Sequence changes in a minibinder designed against an actinomycete phosphatase-domain protein

The target was a phosphotyrosine protein phosphatase I domain-containing protein from Actinomycetes.

Target sequence: MLDILYISGTNMGMSRMAEGLTRQASPDVAVLSAGVNVDPGARGVDEDARVACAELGARCDGDPVQLTPSLADKAKVIVVLGDVDISEHVAPELTVVRWDIPDPADHGLGGVDRYRTVRESLRDRIRMLLDELGIGFNS

Starting binder sequence: MTLKEKAERLEELFRKFFPNAEKAPKVEFDEEDKIIFIDQDGSSKFVYDSNVSIEEVEENLIYR

Co-folded model of the target and the binder:
Amino acid sequence: MLDILYISGTNMGMSRMAEGLTRQASPDVAVLSAGVNVDPGARGVDEDARVACAELGARCDGDPVQLTPSLADKAKVIVVLGDVDISEHVAPELTVVRWDIPDPADHGLGGVDRYRTVRESLRDRIRMLLDELGIGFNS
Amino acid sequence: MTLKEKAERLEELFRKFFPNAEKAPKVEFDEEDKIIFIDQDGSSKFVYDSNVSIEEVEENLIYR
């Protein structure tokens, strides 16, 4: 059983960051991430996202994982990052929260600075989620 | 490395990091969803994808 499953498109950016930041924030959380459209040959994560997480000691690495209905069924809370269609894999009765994380790339910011901004927005949402679930955390 | 060998290595790693646990660590695989569950003294919070390396798990334990 997972406490939290983070979902994005490819599982190479925001959802990997969210997983790593959540795992770092709480010794009491069972967390994973996945993508709805993972390329079978894909490896690793966006390097700038990995660096932004590493600055805080959070591991943001590993290979992308394809979302499946069986994986989704294991999660207490599913968090969808961005505008991705999860209907093929996520049953409608499951608990789903959608986070609209601002992406500074929409305003021309790139590189590690883009992901530092994303990282801080994710940390705010993660803190609130862990509080709502009654899960302890380190900061 | 076989899944059995990986489970043994992870159990050994968890015994090293949690030497005072009342129960031996137990590793289970969900092969369908490619998930590793590790039961450490009744806690189910140790969950990883099955492709995780032993080194990545060790680093996760060090920096918790």
């Amino acid at each position: 059983m997972l406490d939290i499953l983070y979902i994005s498109g490819t599982n190479m950016g925001m959802s990997r960051m969210a997983e790593g930041l959540t795992r770092q924030a709480s010794p009491d959380v069972a967390v994973l991430s996945a993508g709805v459209n993972v390329d079978p040959g894909a490896r690793g994560v966006d390097e700038d996202a990995r660096v932004a997480c590493a600055e805080l000691g959070a591991r943001c690495d590993g290979d992308p994982v394809q979302l499946t209905p069986s994986l989704a069924d294991k999660a207490k809370v599913i968090v969808v990052l961005g505008d991705v269609d999860i209907s093929e894999h996520v049953a409608p009765e499951l608990t789903v929260v959608r986070w609209d994380i601002p992406d500074p790339a929409d305003h021309g910011l790139g590189g590690v600075d883009r992901y530092r901004t994303v990282r801080e927005s994710l940390r705010d949402r993660i803190r609130m989620l862990l509080d709502e679930l009654g899960i302890g955390f380190n900061s | 490395m076989t899944l059995k060998e990986k489970a043994e290595r992870l159990e050994e790693l968890f015994r090293k990091f949690f030497p005072n646990a009342e129960k031996a660590p137990k590793v289970e695989f969900d092969e369908e969803d490619k998930i590793i569950f590790i039961d450490q003294d009744g806690s189910s919070k140790f969950v990883y994808d099955s492709n995780v390396s032993i080194e990545e798990v060790e680093e996760n334990l060090i920096y918790r």

All structures and binding outcomes described here were predicted by computer, and none was measured.

In the first trial, E59→D in the binder's second helix gave a predicted gain in binding. The starting design could not be placed reliably on the target, so the glutamate had no contacts to compare. The aspartate lay against R59, in a loop of the target, and formed a salt bridge with it. Since both residues are acidic, the shorter side chain may have presented its charge in a better position. D59 was carried forward in the parent sequence, the best design so far and the basis of each new trial.

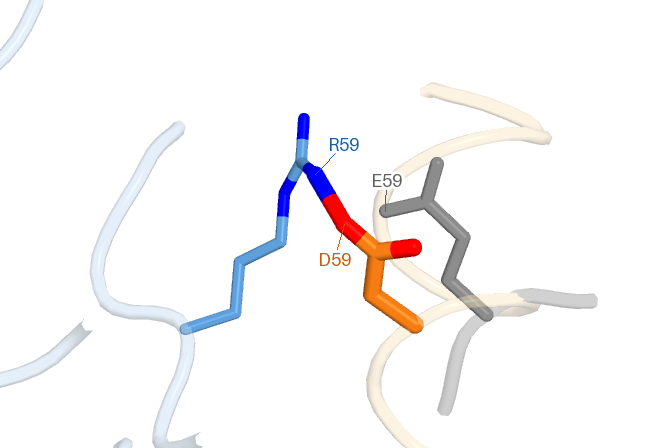
E59→D beside target R59, with the old side chain in gray, the new one in orange and target residues in blue. Throughout, dashed lines are the polar contacts of just the one model drawn; the text goes by what most predictions agree on, which may be fewer bonds.

K45→Y, in a binder loop, was predicted to impair binding. The lysine had formed a salt bridge with target D3 and rested against target D28, whereas the tyrosine variant had no dependable placement. A neutral aromatic ring probably made a poor substitute for a flexible, positively charged side chain between these acidic residues, and K45 was retained.

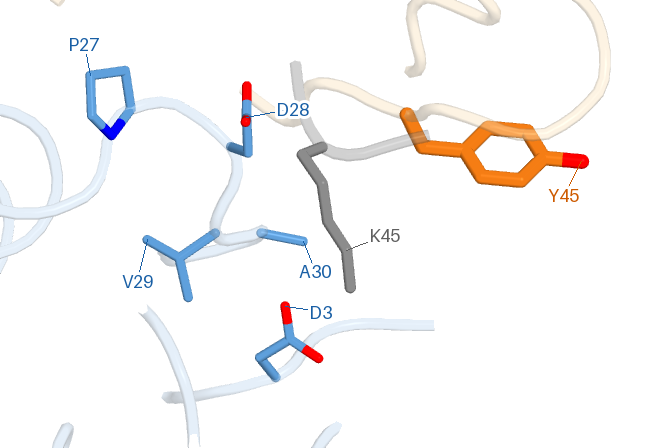
K45→Y with target D3, P27, D28, V29 and A30.

R64→N, at the binder's C-terminus, also produced a predicted loss. The arginine had lain against target P27 and hydrogen-bonded to its backbone. With asparagine, the arrangement of the complex became uncertain. Asparagine can donate hydrogen bonds too, but it may have been too short to reach this target loop.

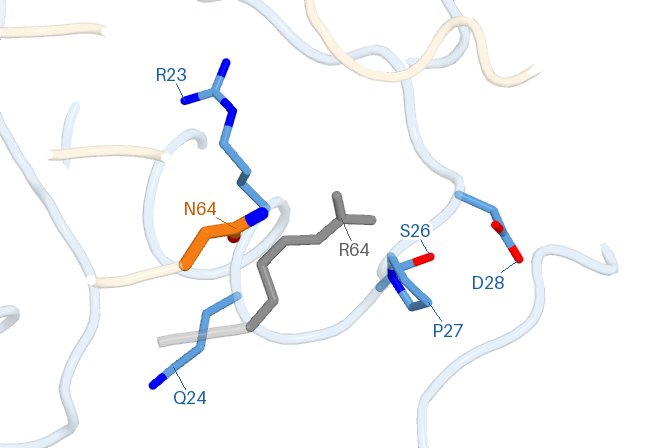
R64→N with target R23, Q24, S26, P27 and D28.

The variant carrying the loop change P19→K was predicted to bind worse. The proline had made no consistent contact with the target, yet its replacement left the binder without a well-defined position. The contacts did not explain this, although proline restricts the backbone and may have helped to shape the binder's own loop.

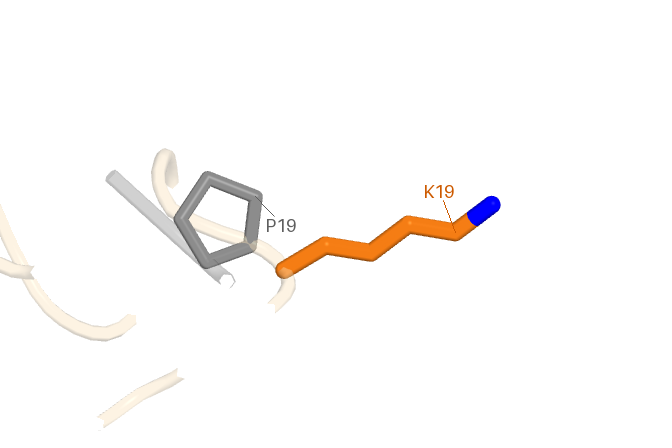
P19→K, with the variant superimposed on the earlier design's pose and no target residue near enough to be drawn.

E56→S, in the second helix, left predicted binding essentially unchanged. The glutamate had packed against target R59, while the serine instead hydrogen-bonded to D61 in the same target loop. One modest interaction seemed to have been exchanged for another, and the parent sequence kept E56.

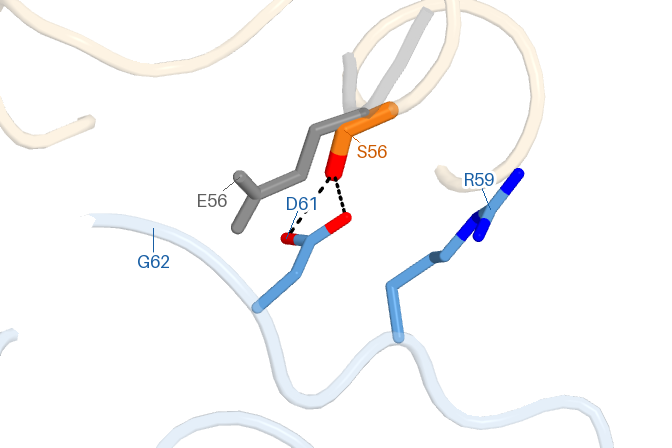
E56→S with target R59, D61 and G62.

Y48→F, in the binder's third strand, was predicted to weaken binding. The tyrosine had rested against R23 on a target helix, and the phenylalanine variant could not be positioned with confidence. The two residues differ only by a hydroxyl group, which suggested that the ring alone was insufficient. No hydrogen bond to the target accounted for this, so the role of the hydroxyl remained unclear.

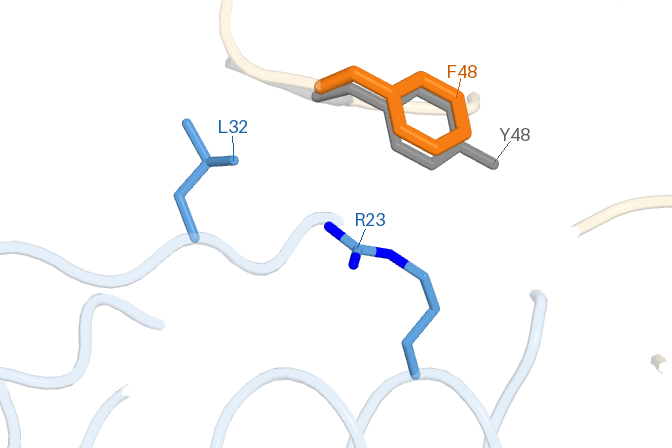
Y48→F with target R23 and L32.

N51→S, in the loop after the third strand, was predicted to improve binding. Whereas the asparagine had formed no lasting contact, the serine settled against target D63 and hydrogen-bonded to its backbone. A small side chain with a hydroxyl close to the main chain may have allowed the two loops to approach more closely. S51 joined D59 in the parent sequence.

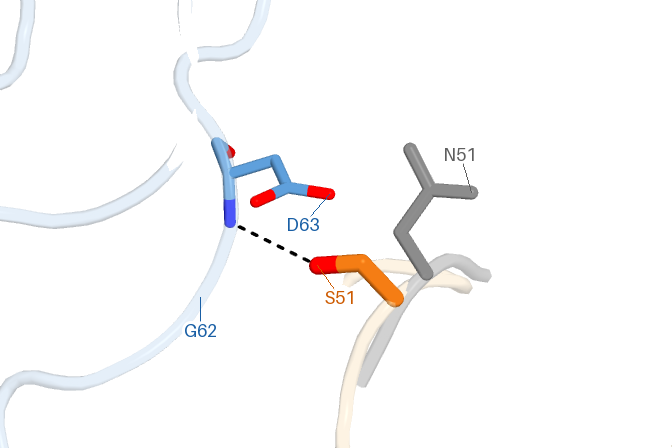
N51→S with target G62 and D63.

E56→V made no appreciable difference to predicted binding. In the current parent sequence, the glutamate packed against target R59 but also sat near the like charge of target D61. Valine removed that charge and packed against D61 instead, while elsewhere binder K45 lost its contact with target V29. Any relief of repulsion may have been offset by the lost packing. Together with the serine variant, this suggested a tolerant position, and E56 again stayed.

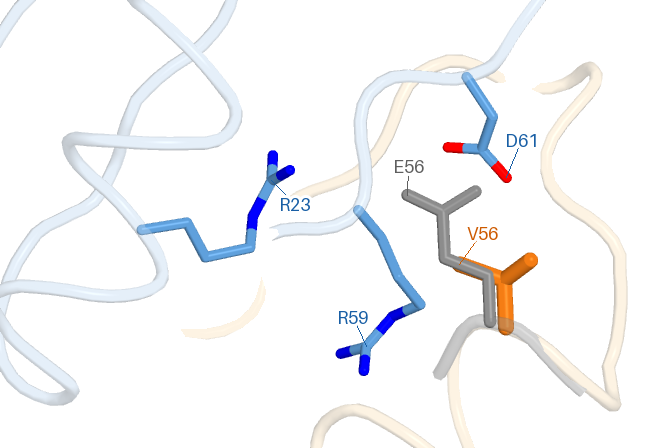
E56→V with target R23, R59 and D61.

The loop change E32→P brought a large predicted loss. The glutamate had only grazed target S70, but with proline no reliable complex emerged. So slight a contact was unlikely to explain an effect of this size. Proline lacks a backbone amide hydrogen and permits few conformations, so it may have distorted the loop leading into the binder's second strand.

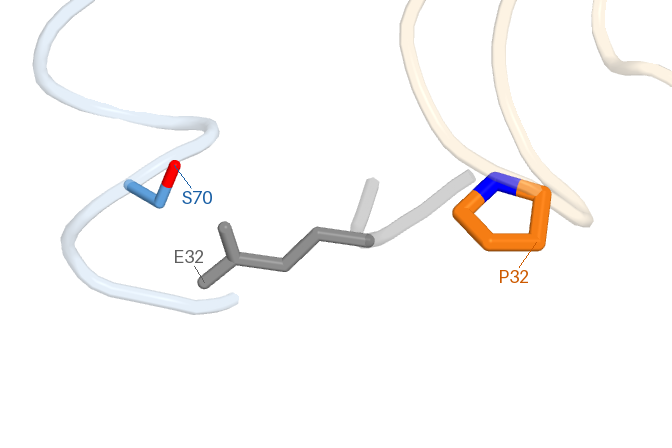
E32→P near target S70, with the variant superimposed on the earlier design's pose.

With F37→L, in the second strand, the binder was predicted to bind far worse. The phenylalanine had made only marginal contact with target M1, and the leucine variant lacked a credible binding position. Leucine preserved the hydrophobic character, so the size or flat shape of the aromatic ring probably mattered. Whether the ring acted at the interface or within the binder could not be told from that faint contact.

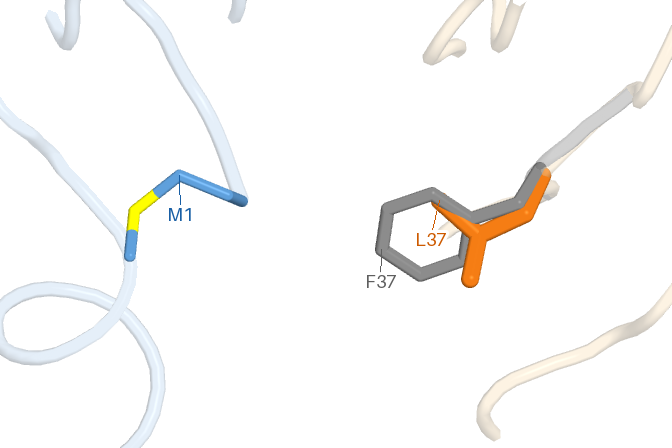
F37→L near target M1, with the variant superimposed on the earlier design's pose.

D49→P, in the third strand, yielded a predicted gain. The aspartate had formed a salt bridge with target R16 and packed against target V65, but it had also been close to the negative charge of target E19. Proline made only light contact with target E19, R23, L32 and V65, and elsewhere binder E56 acquired a salt bridge with target R23. Removal of the repulsion, a more constrained backbone and the new salt bridge could each have contributed. P49 was added to the parent sequence.

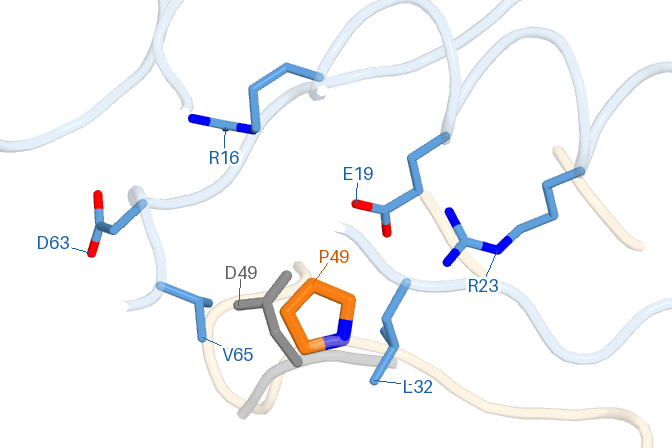
D49→P with target R16, E19, R23, L32, D63 and V65.

P49→L was predicted to impair binding severely. The leucine did not maintain the proline's light contacts, and the binder shifted on the target. Binder E32 now packed against and hydrogen-bonded to target S70, and binder S43 hydrogen-bonded to target D28. In exchange, binder D33 lost its hydrogen bond to target T68, binder I35 its packing against target K74, and binder K45 its salt bridge with target D3. Because leucine is also uncharged, removing the acid could not by itself explain the advantage of proline, whose compact, rigid ring probably mattered. P49 was kept.

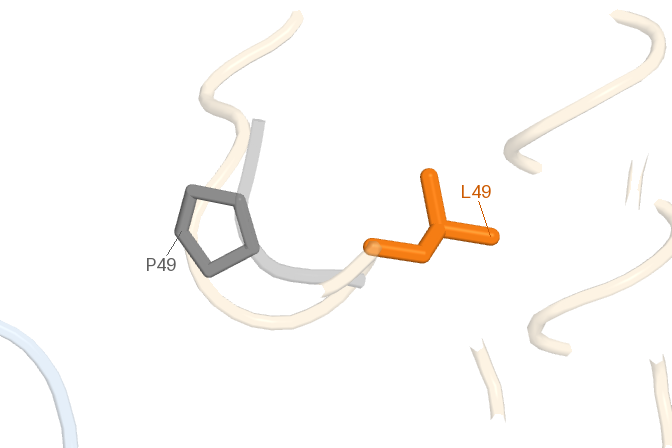
P49→L, with the old binder superimposed on the new pose and no target residue near enough to be drawn.

A predicted loss followed D33→E, in the loop before the second strand. The aspartate had hydrogen-bonded to target T68 and S70, packed against S70 and L71, and formed a salt bridge with K74. Glutamate preserved the hydrogen bonds and the packing on S70 but lost the interactions with L71 and K74, and binder K45 also lost contact with target V29. The additional methylene group apparently kept the carboxylate from engaging the hydroxyl groups and the lysine at the same time.

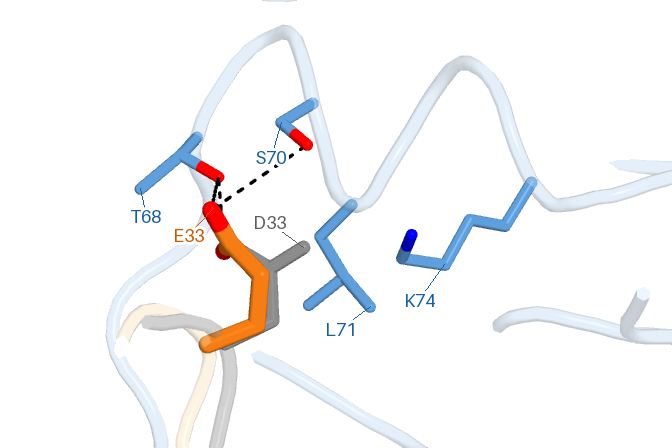
D33→E with target T68, S70, L71 and K74.

I35→V, in the second strand, was likewise predicted to bind worse. Isoleucine had reached from L32 on a target strand across to L71 and K74 on a target helix. Valine, shorter by one carbon, retained only L32. Binder F37 gained packing against target K74, but this evidently did not compensate for the poorer filling of a largely nonpolar surface.

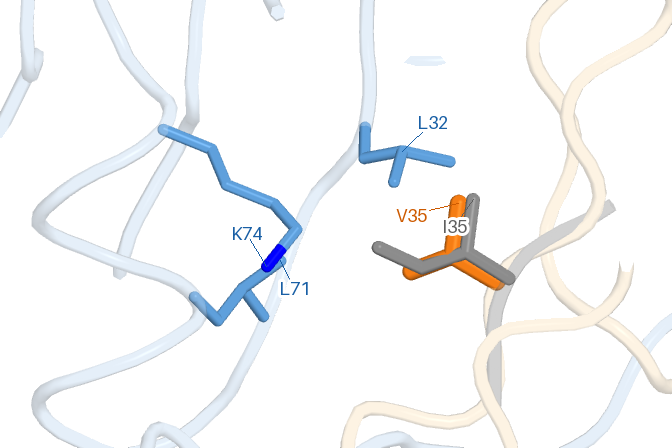
I35→V with target L32, L71 and K74.

E55→I, in the second helix, caused a steep predicted loss. The glutamate had only brushed target R59, yet the isoleucine variant had no trustworthy placement, and the contacts offered little explanation. A negative charge may have been useful near the arginine, or the β-branched isoleucine may have suited the binder's helix less well.

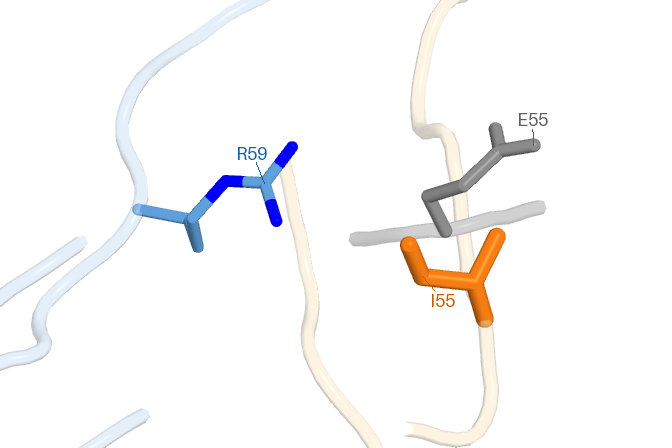
E55→I near target R59, with the variant superimposed on the earlier design's pose.

For I35→W, the prediction was of much worse binding. The isoleucine's packing against target L32, L71 and K74 gave way to a complex with no dependable arrangement. The bulky indole ring probably could not fit between the target's strand and helix. As valine had also been unfavorable, the site appeared to need a side chain close to isoleucine in size and shape.

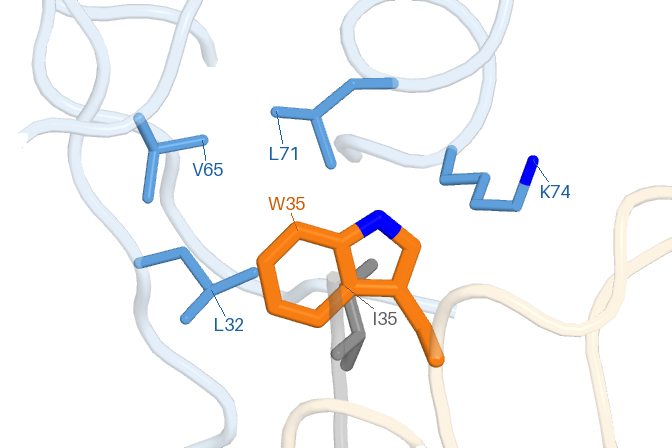
I35→W with target L32, V65, L71 and K74.

R64→V was predicted to impair binding greatly. The arginine had still been packing against target P27 and bonding to its backbone, whereas the valine variant could not be located reliably on the target. Valine is short and has no side-chain hydrogen-bond donor. The losses with both valine and asparagine were consistent with a need for reach as well as hydrogen bonding, although a role for the positive charge could not be excluded.

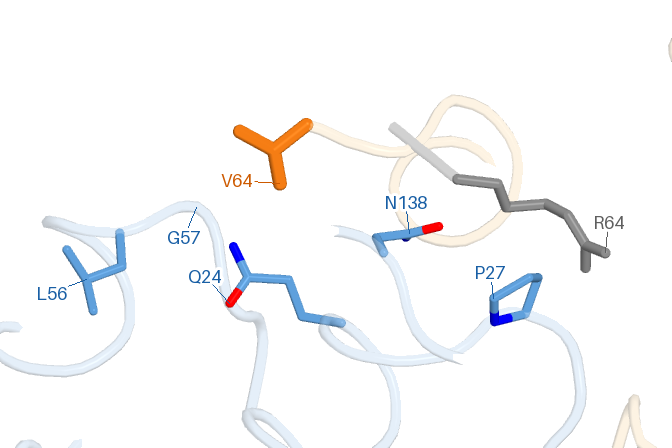
R64→V near target Q24, P27, L56, G57 and N138, with the variant superimposed on the earlier design's pose.

F37→W was predicted to improve binding. Phenylalanine had been only in glancing contact with target M1 and K74, whereas tryptophan packed against M1 and L2 at the target's N-terminus. The larger ring probably reached a hydrophobic surface that phenylalanine had left mostly uncovered, which also agreed with the loss predicted for the smaller leucine. W37 was retained.

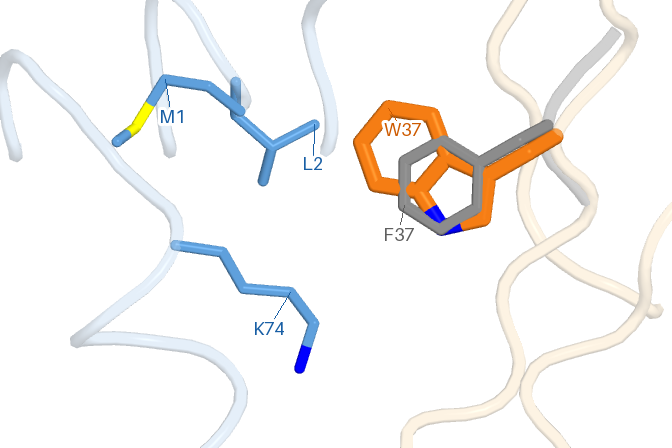
F37→W with target M1, L2 and K74.

The best design overall therefore carried F37→W + D49→P + N51→S + E59→D. It was predicted to bind far better than the starting design and, unlike that design, had a confidently modelled interface.

Final binder sequence: MTLKEKAERLEELFRKFFPNAEKAPKVEFDEEDKIIWIDQDGSSKFVYPSSVSIEEVEDNLIYR

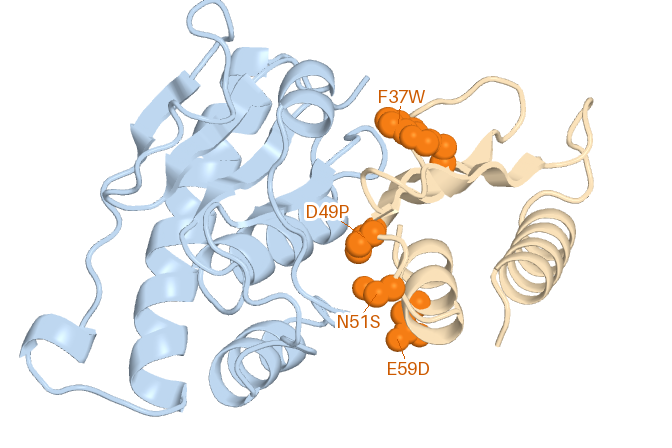
The final complex, with the target in pale blue, the binder in pale orange and the side chains that differ from the start as orange spheres.

Taken together, the predictions favored hydrophobic side chains of well-matched size on the binder's strands. Isoleucine suited position 35, against target L32 and K74, while the larger tryptophan suited position 37, over target M1 and L2. Binder V47, which was never varied, packed against target L2, A30 and L32 and formed a backbone hydrogen bond with target R23. That arginine was also contacted by the untested binder N60 and by Y48, where tyrosine was preferred to phenylalanine.

Around these contacts, the predictions favored polar residues of the appropriate charge and length. Aspartate was preferred to glutamate both at binder position 33, facing target T68, S70, L71 and K74, and at position 59, facing target R59. The unvaried binder D30 also formed a salt bridge with target K74. The target's D3 and D28 were best met by lysine at binder position 45, its P27 backbone by arginine at 64, and its D63 backbone by serine at 51. Position 56 tolerated serine and valine when tested, while position 49 favored proline despite making little contact.

The predictions argued against shrinking or enlarging I35, placing leucine at 37 or 49, lengthening D33, and replacing K45 or R64 with the neutral residues tried. They also disfavored lysine at 19, proline at 32 and isoleucine at 55, so a binder residue with little or no target contact was not necessarily free to change.